The binder, an antibody Fv, covers a patch of strands and an adjoining loop, bordered by helices, on a DUF3389 domain-containing protein from Gammaproteobacteria. All structures and binding effects here are computed rather than measured, and may be mistaken.

Target: MVLDFSQGKLIATEFEVQIRLSVANVVLQASAEDVSLRLDPPMIIANGGSVRWSMKLDNSDQLQSLQALLGIDYL

Starting design: VH: QVQLQESGPGLVKPSQTLSLTCSFSGFSATDDDMVVGWIRQPSGKGLEWLAYIYFFDLKYYNPSLKSRLTISKDTSKNQVSLKITSVTAADTAVYFCARLYYRRFGYWGQGTLVTVSS VL: DIQMTQSTSSLSASVGDRVTITCRASQRIKKFLAWYQQKPGKAVKLLIYYASSLYSGVPSRFSGSGSGTDYTLTISSLQQEDFATYFCQQGLTASQTFGQGTKLEIK

The two are predicted to dock like this:
């Protein structure tokens, strides 16, 4: 999936998530196995890779689309 | 109806490049959920995944073969192509294209035989 | 890479038999497991996904079960058209791998 949101662009497959932030050309990346999802607030949390990071999406619909693709439960 | 069909050379000489094309219908190369991949099967053996490509041009390759593989798409023709360089007899197989959807291959072509022989 | 092992390469059975085909993953795959049917001259068909979910148009005599590393495909009453080769596939990782196949033959 490719998702435009307020902070940049999210690119995801069933196996990884990448976020390209509009500011400073920052790219965040995580394998799906290291991702946790929170519905409210709509958060992506990456832990288990070289860098821990989290990102808020704009709304729950965006997060639900990502959840369906990754096939993982919410926190 | 989703349909996929492979097209290939039939016979390839060792050390040459094998080129395969998958033509598909019932979905578009511009669809958000377009993911097409290649799987091969040597005679009497199991299935080996080779590569797949997403409509936004993200590509995954089998790590053991990655240096020899190139996958690409032509969105105007609803086609996905695979190239395998420096072929040997070990590359003789039936080659399938298939659509990946939520971690599984729901639709497959009928396969095309490629033989690598002198 | 995750290795998928189908310990039985060939199985003989009669029409009406209950048949069980097993598949073992080299690590836990979180039920991201699919089963496929292959017949000569025909396209490969998806039967089961997510370990136990029946794909659209697949007869209800097919069922899947398992979790962790151990998964099974069951055909409750074998029909003539079910003689084929069956493969499992793990979908947990991008480097997708298949079992070697189990050929189901007429006894």

Numbering is sequential along each chain. Binder residues carry VH or VL, and all others are the target's. Each trial is compared with the reference, the best design so far.

## Trial 1

VH tyrosine 54 to valine comes with VH arginine 103 to serine. The tyrosine lies against Thr13 and hydrogen-bonds to Glu14; the arginine contacts Phe15 and bonds to the Glu14 and Leu70 backbones. Swapped into the reference, the pair severely impairs predicted binding. No reliable pose emerges, though losing bonds around Glu14 is a plausible cause.

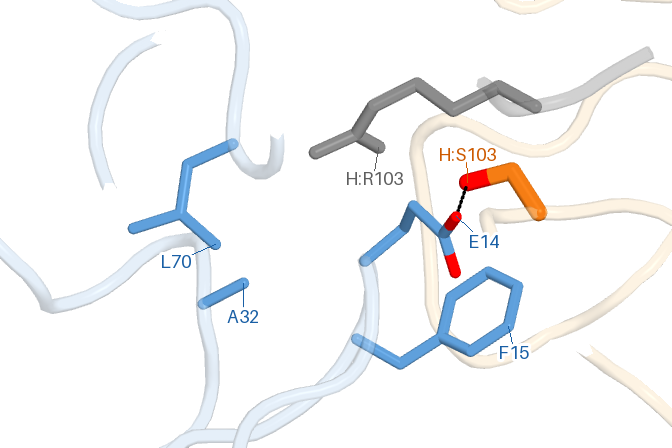
VH arginine 103 to serine near Glu14, Phe15 and Leu70, with the old side chain gray, the new orange and the target blue. Throughout, dashed lines are the polar contacts of just the one model drawn; some don't hold up in repeat predictions, and the text doesn't count them.

## Trial 2

VH leucine 58 to serine shortens a side chain that grazes Thr13. It leaves the modelled hold about as it was. Serine also just brushes Thr13, so little seems at stake, and the reference stays.

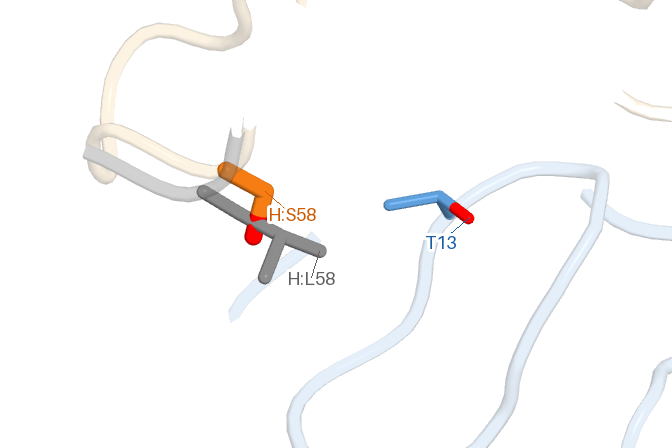
VH leucine 58 to serine beside Thr13.

## Trial 3

VH tyrosine 60 to glutamate accompanies VH tyrosine 102 to phenylalanine. VH Tyr60 lies across Thr13, Phe15 and Glu16, hydrogen-bonding to both polar residues; VH Tyr102 contacts Leu69 and bonds to Glu14 through its own backbone. The pair is expected to weaken binding greatly. The pose is uncertain, but glutamate might repel Glu16.

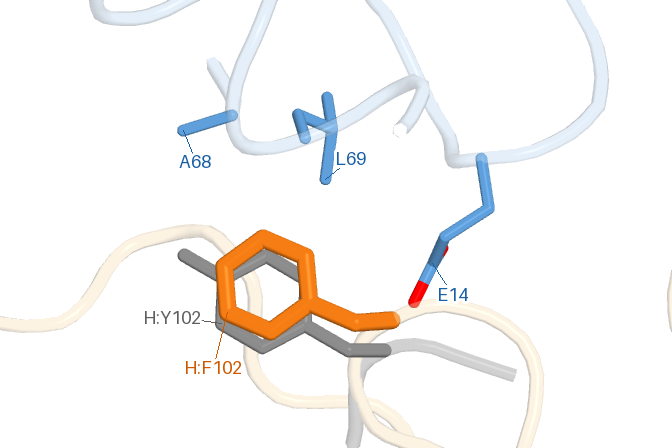
VH tyrosine 102 to phenylalanine near Glu14, Ala68 and Leu69.

## Trial 4

VH tyrosine 52 to phenylalanine and VH tyrosine 60 to threonine alter two rings resting on Phe15. Relative to the reference, this variant is predicted to bind worse. VH Phe52 only skims Phe15, VH Thr60 makes no lasting contact, and VH Tyr54 loses its Glu14 bond. New packing by VH Phe55 on Val2 and VH Leu100 on Phe15 apparently cannot compensate.

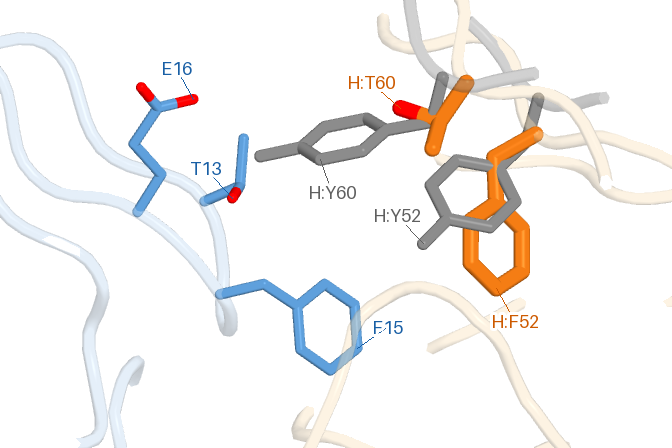
VH tyrosine 60 to threonine and VH tyrosine 52 to phenylalanine near Thr13, Phe15 and Glu16.

## Trial 5

VH tyrosine 60 to proline replaces the partner of Thr13 and Glu16, while VL threonine 93 to isoleucine changes a residue grazing Phe15. Together they sharply impair computed binding. There is no dependable pose, but proline is unlikely to replace the tyrosine's bonds and could distort the backbone.

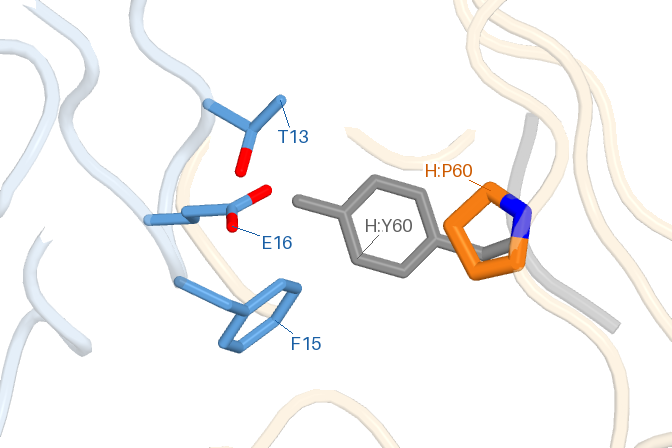
VH tyrosine 60 to proline near Thr13, Phe15 and Glu16.

## Trial 6

VH phenylalanine 55 to tyrosine joins VH leucine 100 to phenylalanine. The old ring brushes Val2, and the leucine brushes Glu14 and Phe15. The pair leaves the predicted hold tighter and is carried forward. VH Tyr55 hydrogen-bonds to the Val2 backbone and VH Phe100 settles against Phe15, although VH Phe56 leaves Thr13. Either new contact could explain the gain.

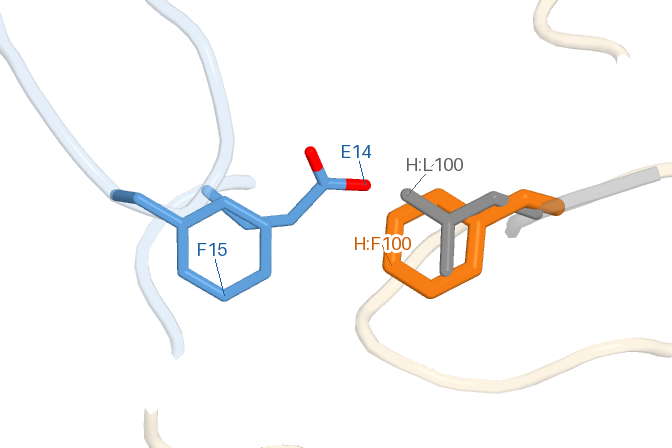
VH leucine 100 to phenylalanine beside Glu14 and Phe15.

## Trial 7

VH tyrosine 54 to arginine replaces the ring at Thr13 and Glu14, and VL glycine 91 to tyrosine adds one at the edge of Phe15. Binding is expected to weaken greatly. Without a trustworthy pose, lost contacts cannot be distinguished from crowding.

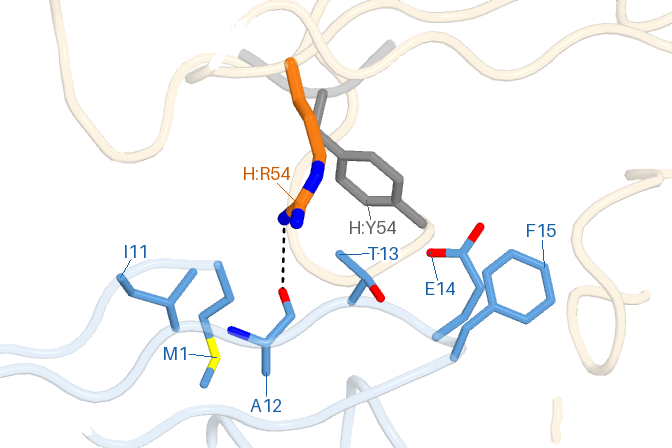
VH tyrosine 54 to arginine near Thr13, Glu14 and Phe15.

## Trial 8

VH tyrosine 54 to serine removes that same ring, alongside VL glutamine 96 to serine, where the glutamine skims Phe15. Relative to the reference, predicted binding is far worse. VH Ser54 scarcely reaches Thr13, VL Ser96 has no stable contact, and VH Tyr60 stops packing against Thr13. VH Asp32 gains contacts with Met1 and Val2, and VH Leu58 with Glu16, but these seem poor compensation for the Glu14 bond.

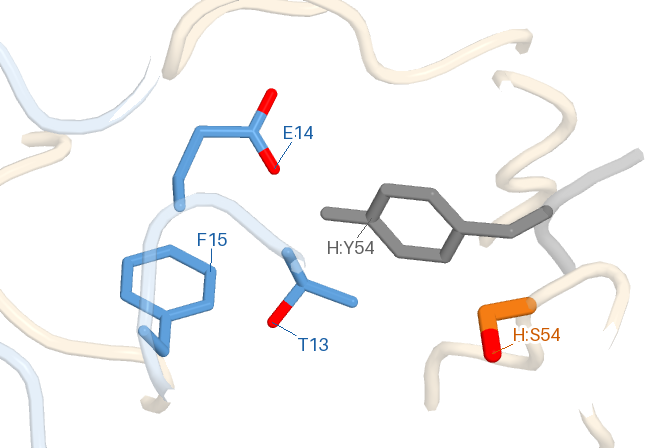
VH tyrosine 54 to serine near Thr13, Glu14 and Phe15.

## Trial 9

VL alanine 94 to proline changes a small residue lying against Phe15. Swapped in, it hardly alters predicted binding and is not kept. Proline preserves the contact, suggesting that either compact nonpolar residue serves.

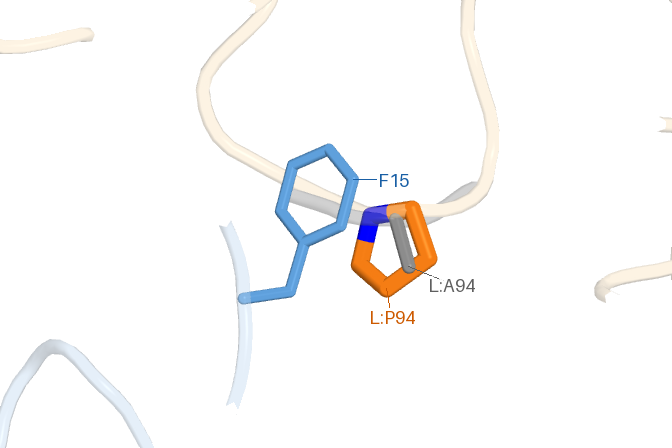
VL alanine 94 to proline beside Phe15.

## Trial 10

VH tyrosine 102 to glutamate replaces the ring on Leu69. It leaves the modelled hold looser. The backbone bond to Glu14 survives but the Leu69 packing goes, probably because a short, charged side chain covers leucine poorly.

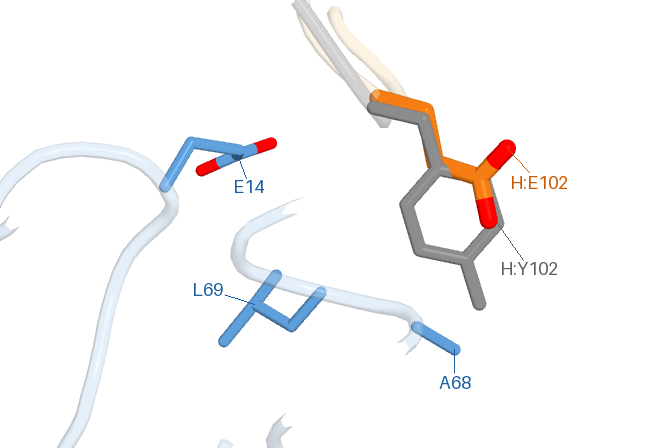
VH tyrosine 102 to glutamate near Glu14, Ala68 and Leu69.

## Trial 11

VH tyrosine 60 to valine removes the ring spanning Thr13, Phe15 and Glu16; VL leucine 92 to tryptophan enlarges a residue grazing Phe15. The pair is expected to weaken binding. VL Trp92 reaches Glu33, but VH Val60 makes no lasting contact and VH Tyr52 loses Phe15. The central losses likely outweigh the peripheral gain.

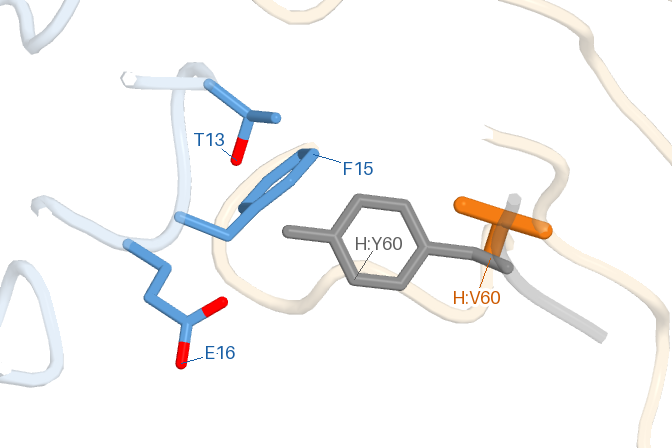
VH tyrosine 60 to valine near Thr13, Phe15 and Glu16.

## Trial 12

VH tyrosine 54 to lysine changes a partner of Thr13 and Glu14, while VH phenylalanine 56 to tryptophan enlarges the ring on Met1, Val2 and Ile11. Against the reference, the variant is predicted to bind far worse. The pose is too uncertain to show why.

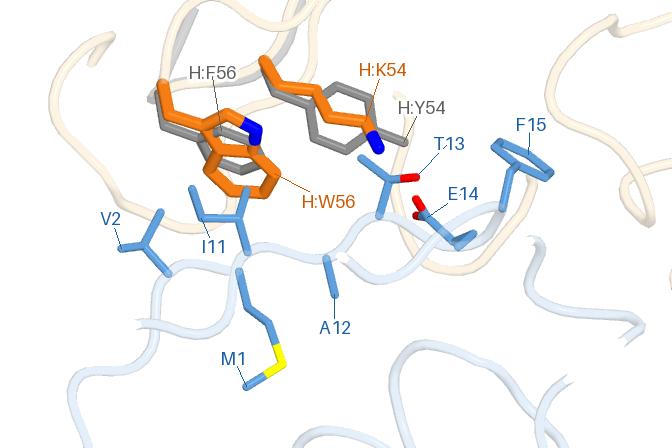
VH phenylalanine 56 to tryptophan and VH tyrosine 54 to lysine, overlaid on the reference pose near Met1, Val2, Ile11 and Glu14.

## Trial 13

VL phenylalanine 32 to tryptophan enlarges the ring on Gly71, and VL glycine 91 to leucine adds bulk at the fringe of Phe15. Swapped in, they leave computed binding essentially unchanged and are not kept. Both positions contact the target much as before, which may explain this, although VH Phe100 gains packing on Glu14.

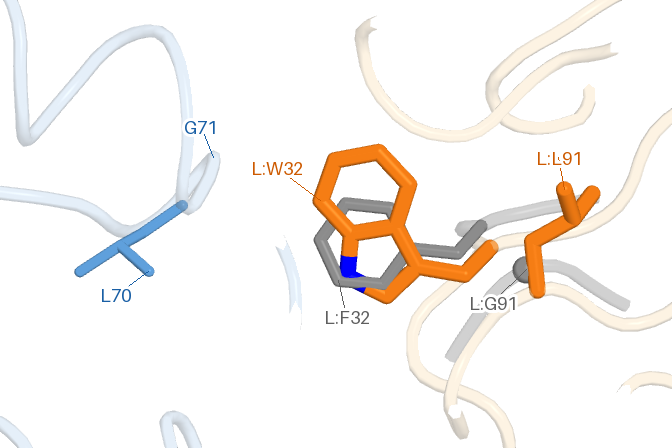
VL phenylalanine 32 to tryptophan and VL glycine 91 to leucine, with Leu70 and Gly71.

## Trial 14

VL glycine 91 to arginine changes that marginal Phe15 contact alone. It leaves the predicted hold much looser. Arginine still only grazes Phe15, while VH Tyr102 loses its Glu14 bond and VL Phe32 leaves Gly71. Since leucine is tolerated alongside VL Trp32, arginine's length or charge may be disturbing neighbouring loops.

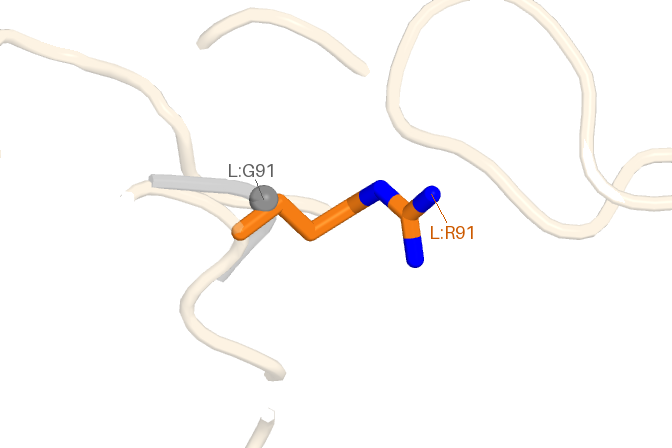
VL glycine 91 to arginine, with no target residue near enough to draw.

## Trial 15

VH tyrosine 102 to arginine replaces the residue contacting Leu69 and Glu14. It is expected to improve binding and enters the reference. Arginine keeps both contacts, lies against Ala68 and hydrogen-bonds to that residue's backbone; VH Phe100 also gains Glu14 packing. The long aliphatic stem probably stands in for the ring while the polar tip reaches the helix backbone.

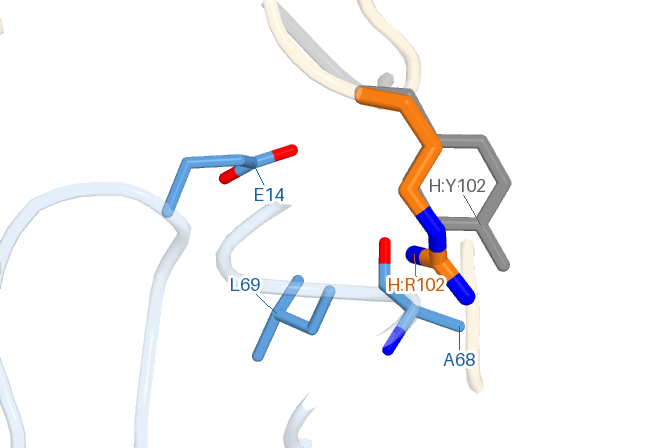
VH tyrosine 102 to arginine near Glu14, Ala68 and Leu69.

## Trial 16

VH leucine 58 to lysine comes with VL tyrosine 55 to histidine. The leucine now rests on Thr13, and the tyrosine has no persistent target contact. Relative to the reference, the pair is predicted to bind better, and both are kept. VH Lys58 forms a salt bridge with Glu16, while VL His55 remains unengaged. The bridge offers a plausible explanation, but neither substitution is tested alone.

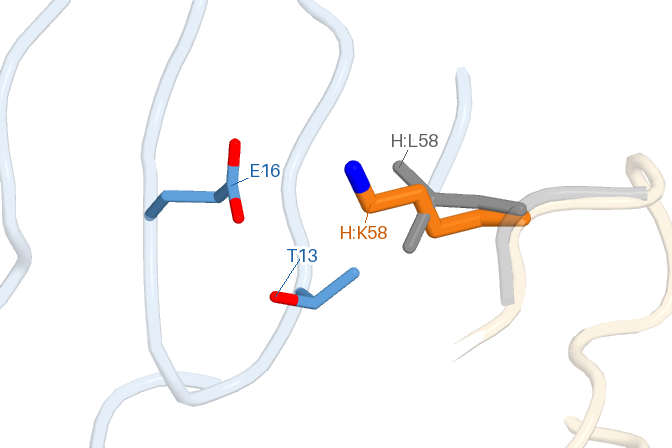
VH leucine 58 to lysine near Thr13 and Glu16.

## Trial 17

VH tyrosine 60 to phenylalanine removes the hydroxyl from the partner of Thr13 and Glu16; VL glycine 91 to tryptophan enlarges a residue brushing Phe15. Swapped in, they severely impair modelled binding. VL Trp91 packs against Phe15, but VH Phe60 meets Thr13 and Glu16 without hydrogen bonds, and VH Tyr54 loses Glu14 packing. Missing bonds, added bulk or both could be responsible.

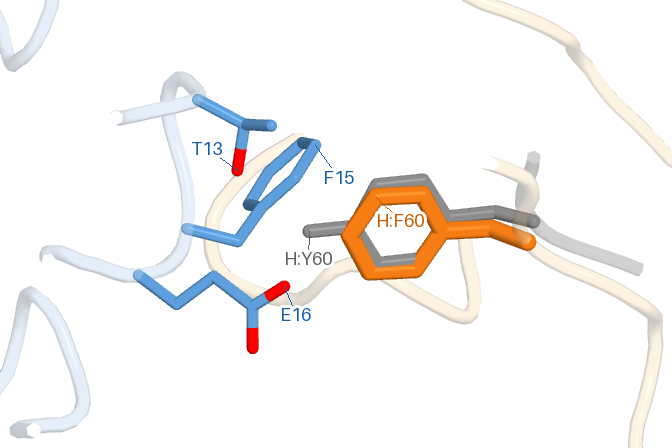
VH tyrosine 60 to phenylalanine near Thr13, Phe15 and Glu16.

## Trial 18

VH phenylalanine 100 to leucine and VL alanine 94 to proline change two contacts with Phe15. They leave the predicted hold looser. Proline keeps its contact and leucine does not. Because this proline is neutral by itself in trial 9, the missing ring is the likelier cause.

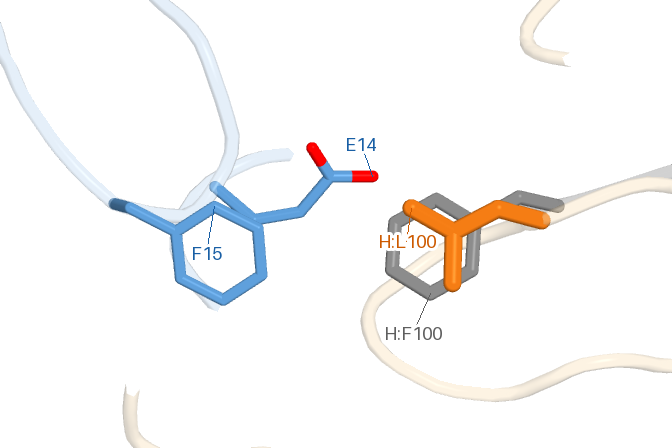
VH phenylalanine 100 to leucine beside Glu14 and Phe15.

## What the predictions favor

The trial 16 design ranks highest, with predicted binding far better than the start. It carries VH Tyr55, VH Lys58, VH Phe100, VH Arg102 and VL His55.

Final design: VH: QVQLQESGPGLVKPSQTLSLTCSFSGFSATDDDMVVGWIRQPSGKGLEWLAYIYYFDKKYYNPSLKSRLTISKDTSKNQVSLKITSVTAADTAVYFCARFYRRRFGYWGQGTLVTVSS VL: DIQMTQSTSSLSASVGDRVTITCRASQRIKKFLAWYQQKPGKAVKLLIYYASSLHSGVPSRFSGSGSGTDYTLTISSLQQEDFATYFCQQGLTASQTFGQGTKLEIK

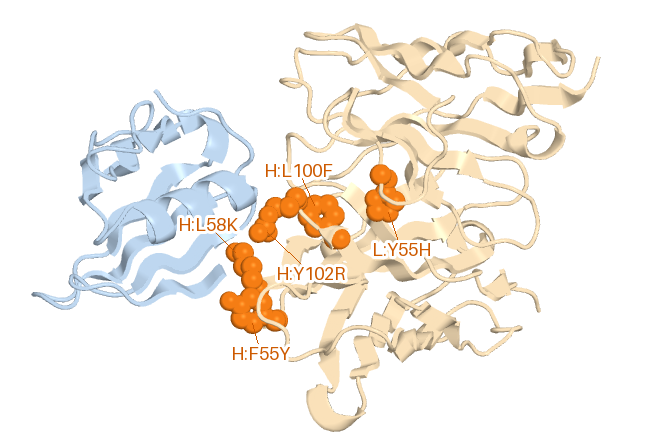
The final complex, with the target pale blue, the binder pale orange and side chains that differ from the start as orange spheres.

The predictions favor a binder that surrounds Phe15 with nonpolar surface and hydrogen-bonds to its neighbours Thr13, Glu14 and Glu16. Rings at VH 52 and VH 100 and a compact residue at VL 94 supply the packing. VH Tyr54, VH Tyr60 and VH Arg103 combine packing with hydrogen bonds. Every variant replacing one of these three fares worse, though always with a second substitution present.

Around this centre, the favored design has VH Phe56 on the hydrophobic strand residues, VH Tyr55 bonding to the Val2 backbone, a positive charge at VH 58 facing Glu16, and arginine at VH 102 reaching Ala68 and Leu69. The predictions argue against glutamate at VH 102, arginine and possibly large aromatics at VL 91, and giving up the central rings for contacts at the rim.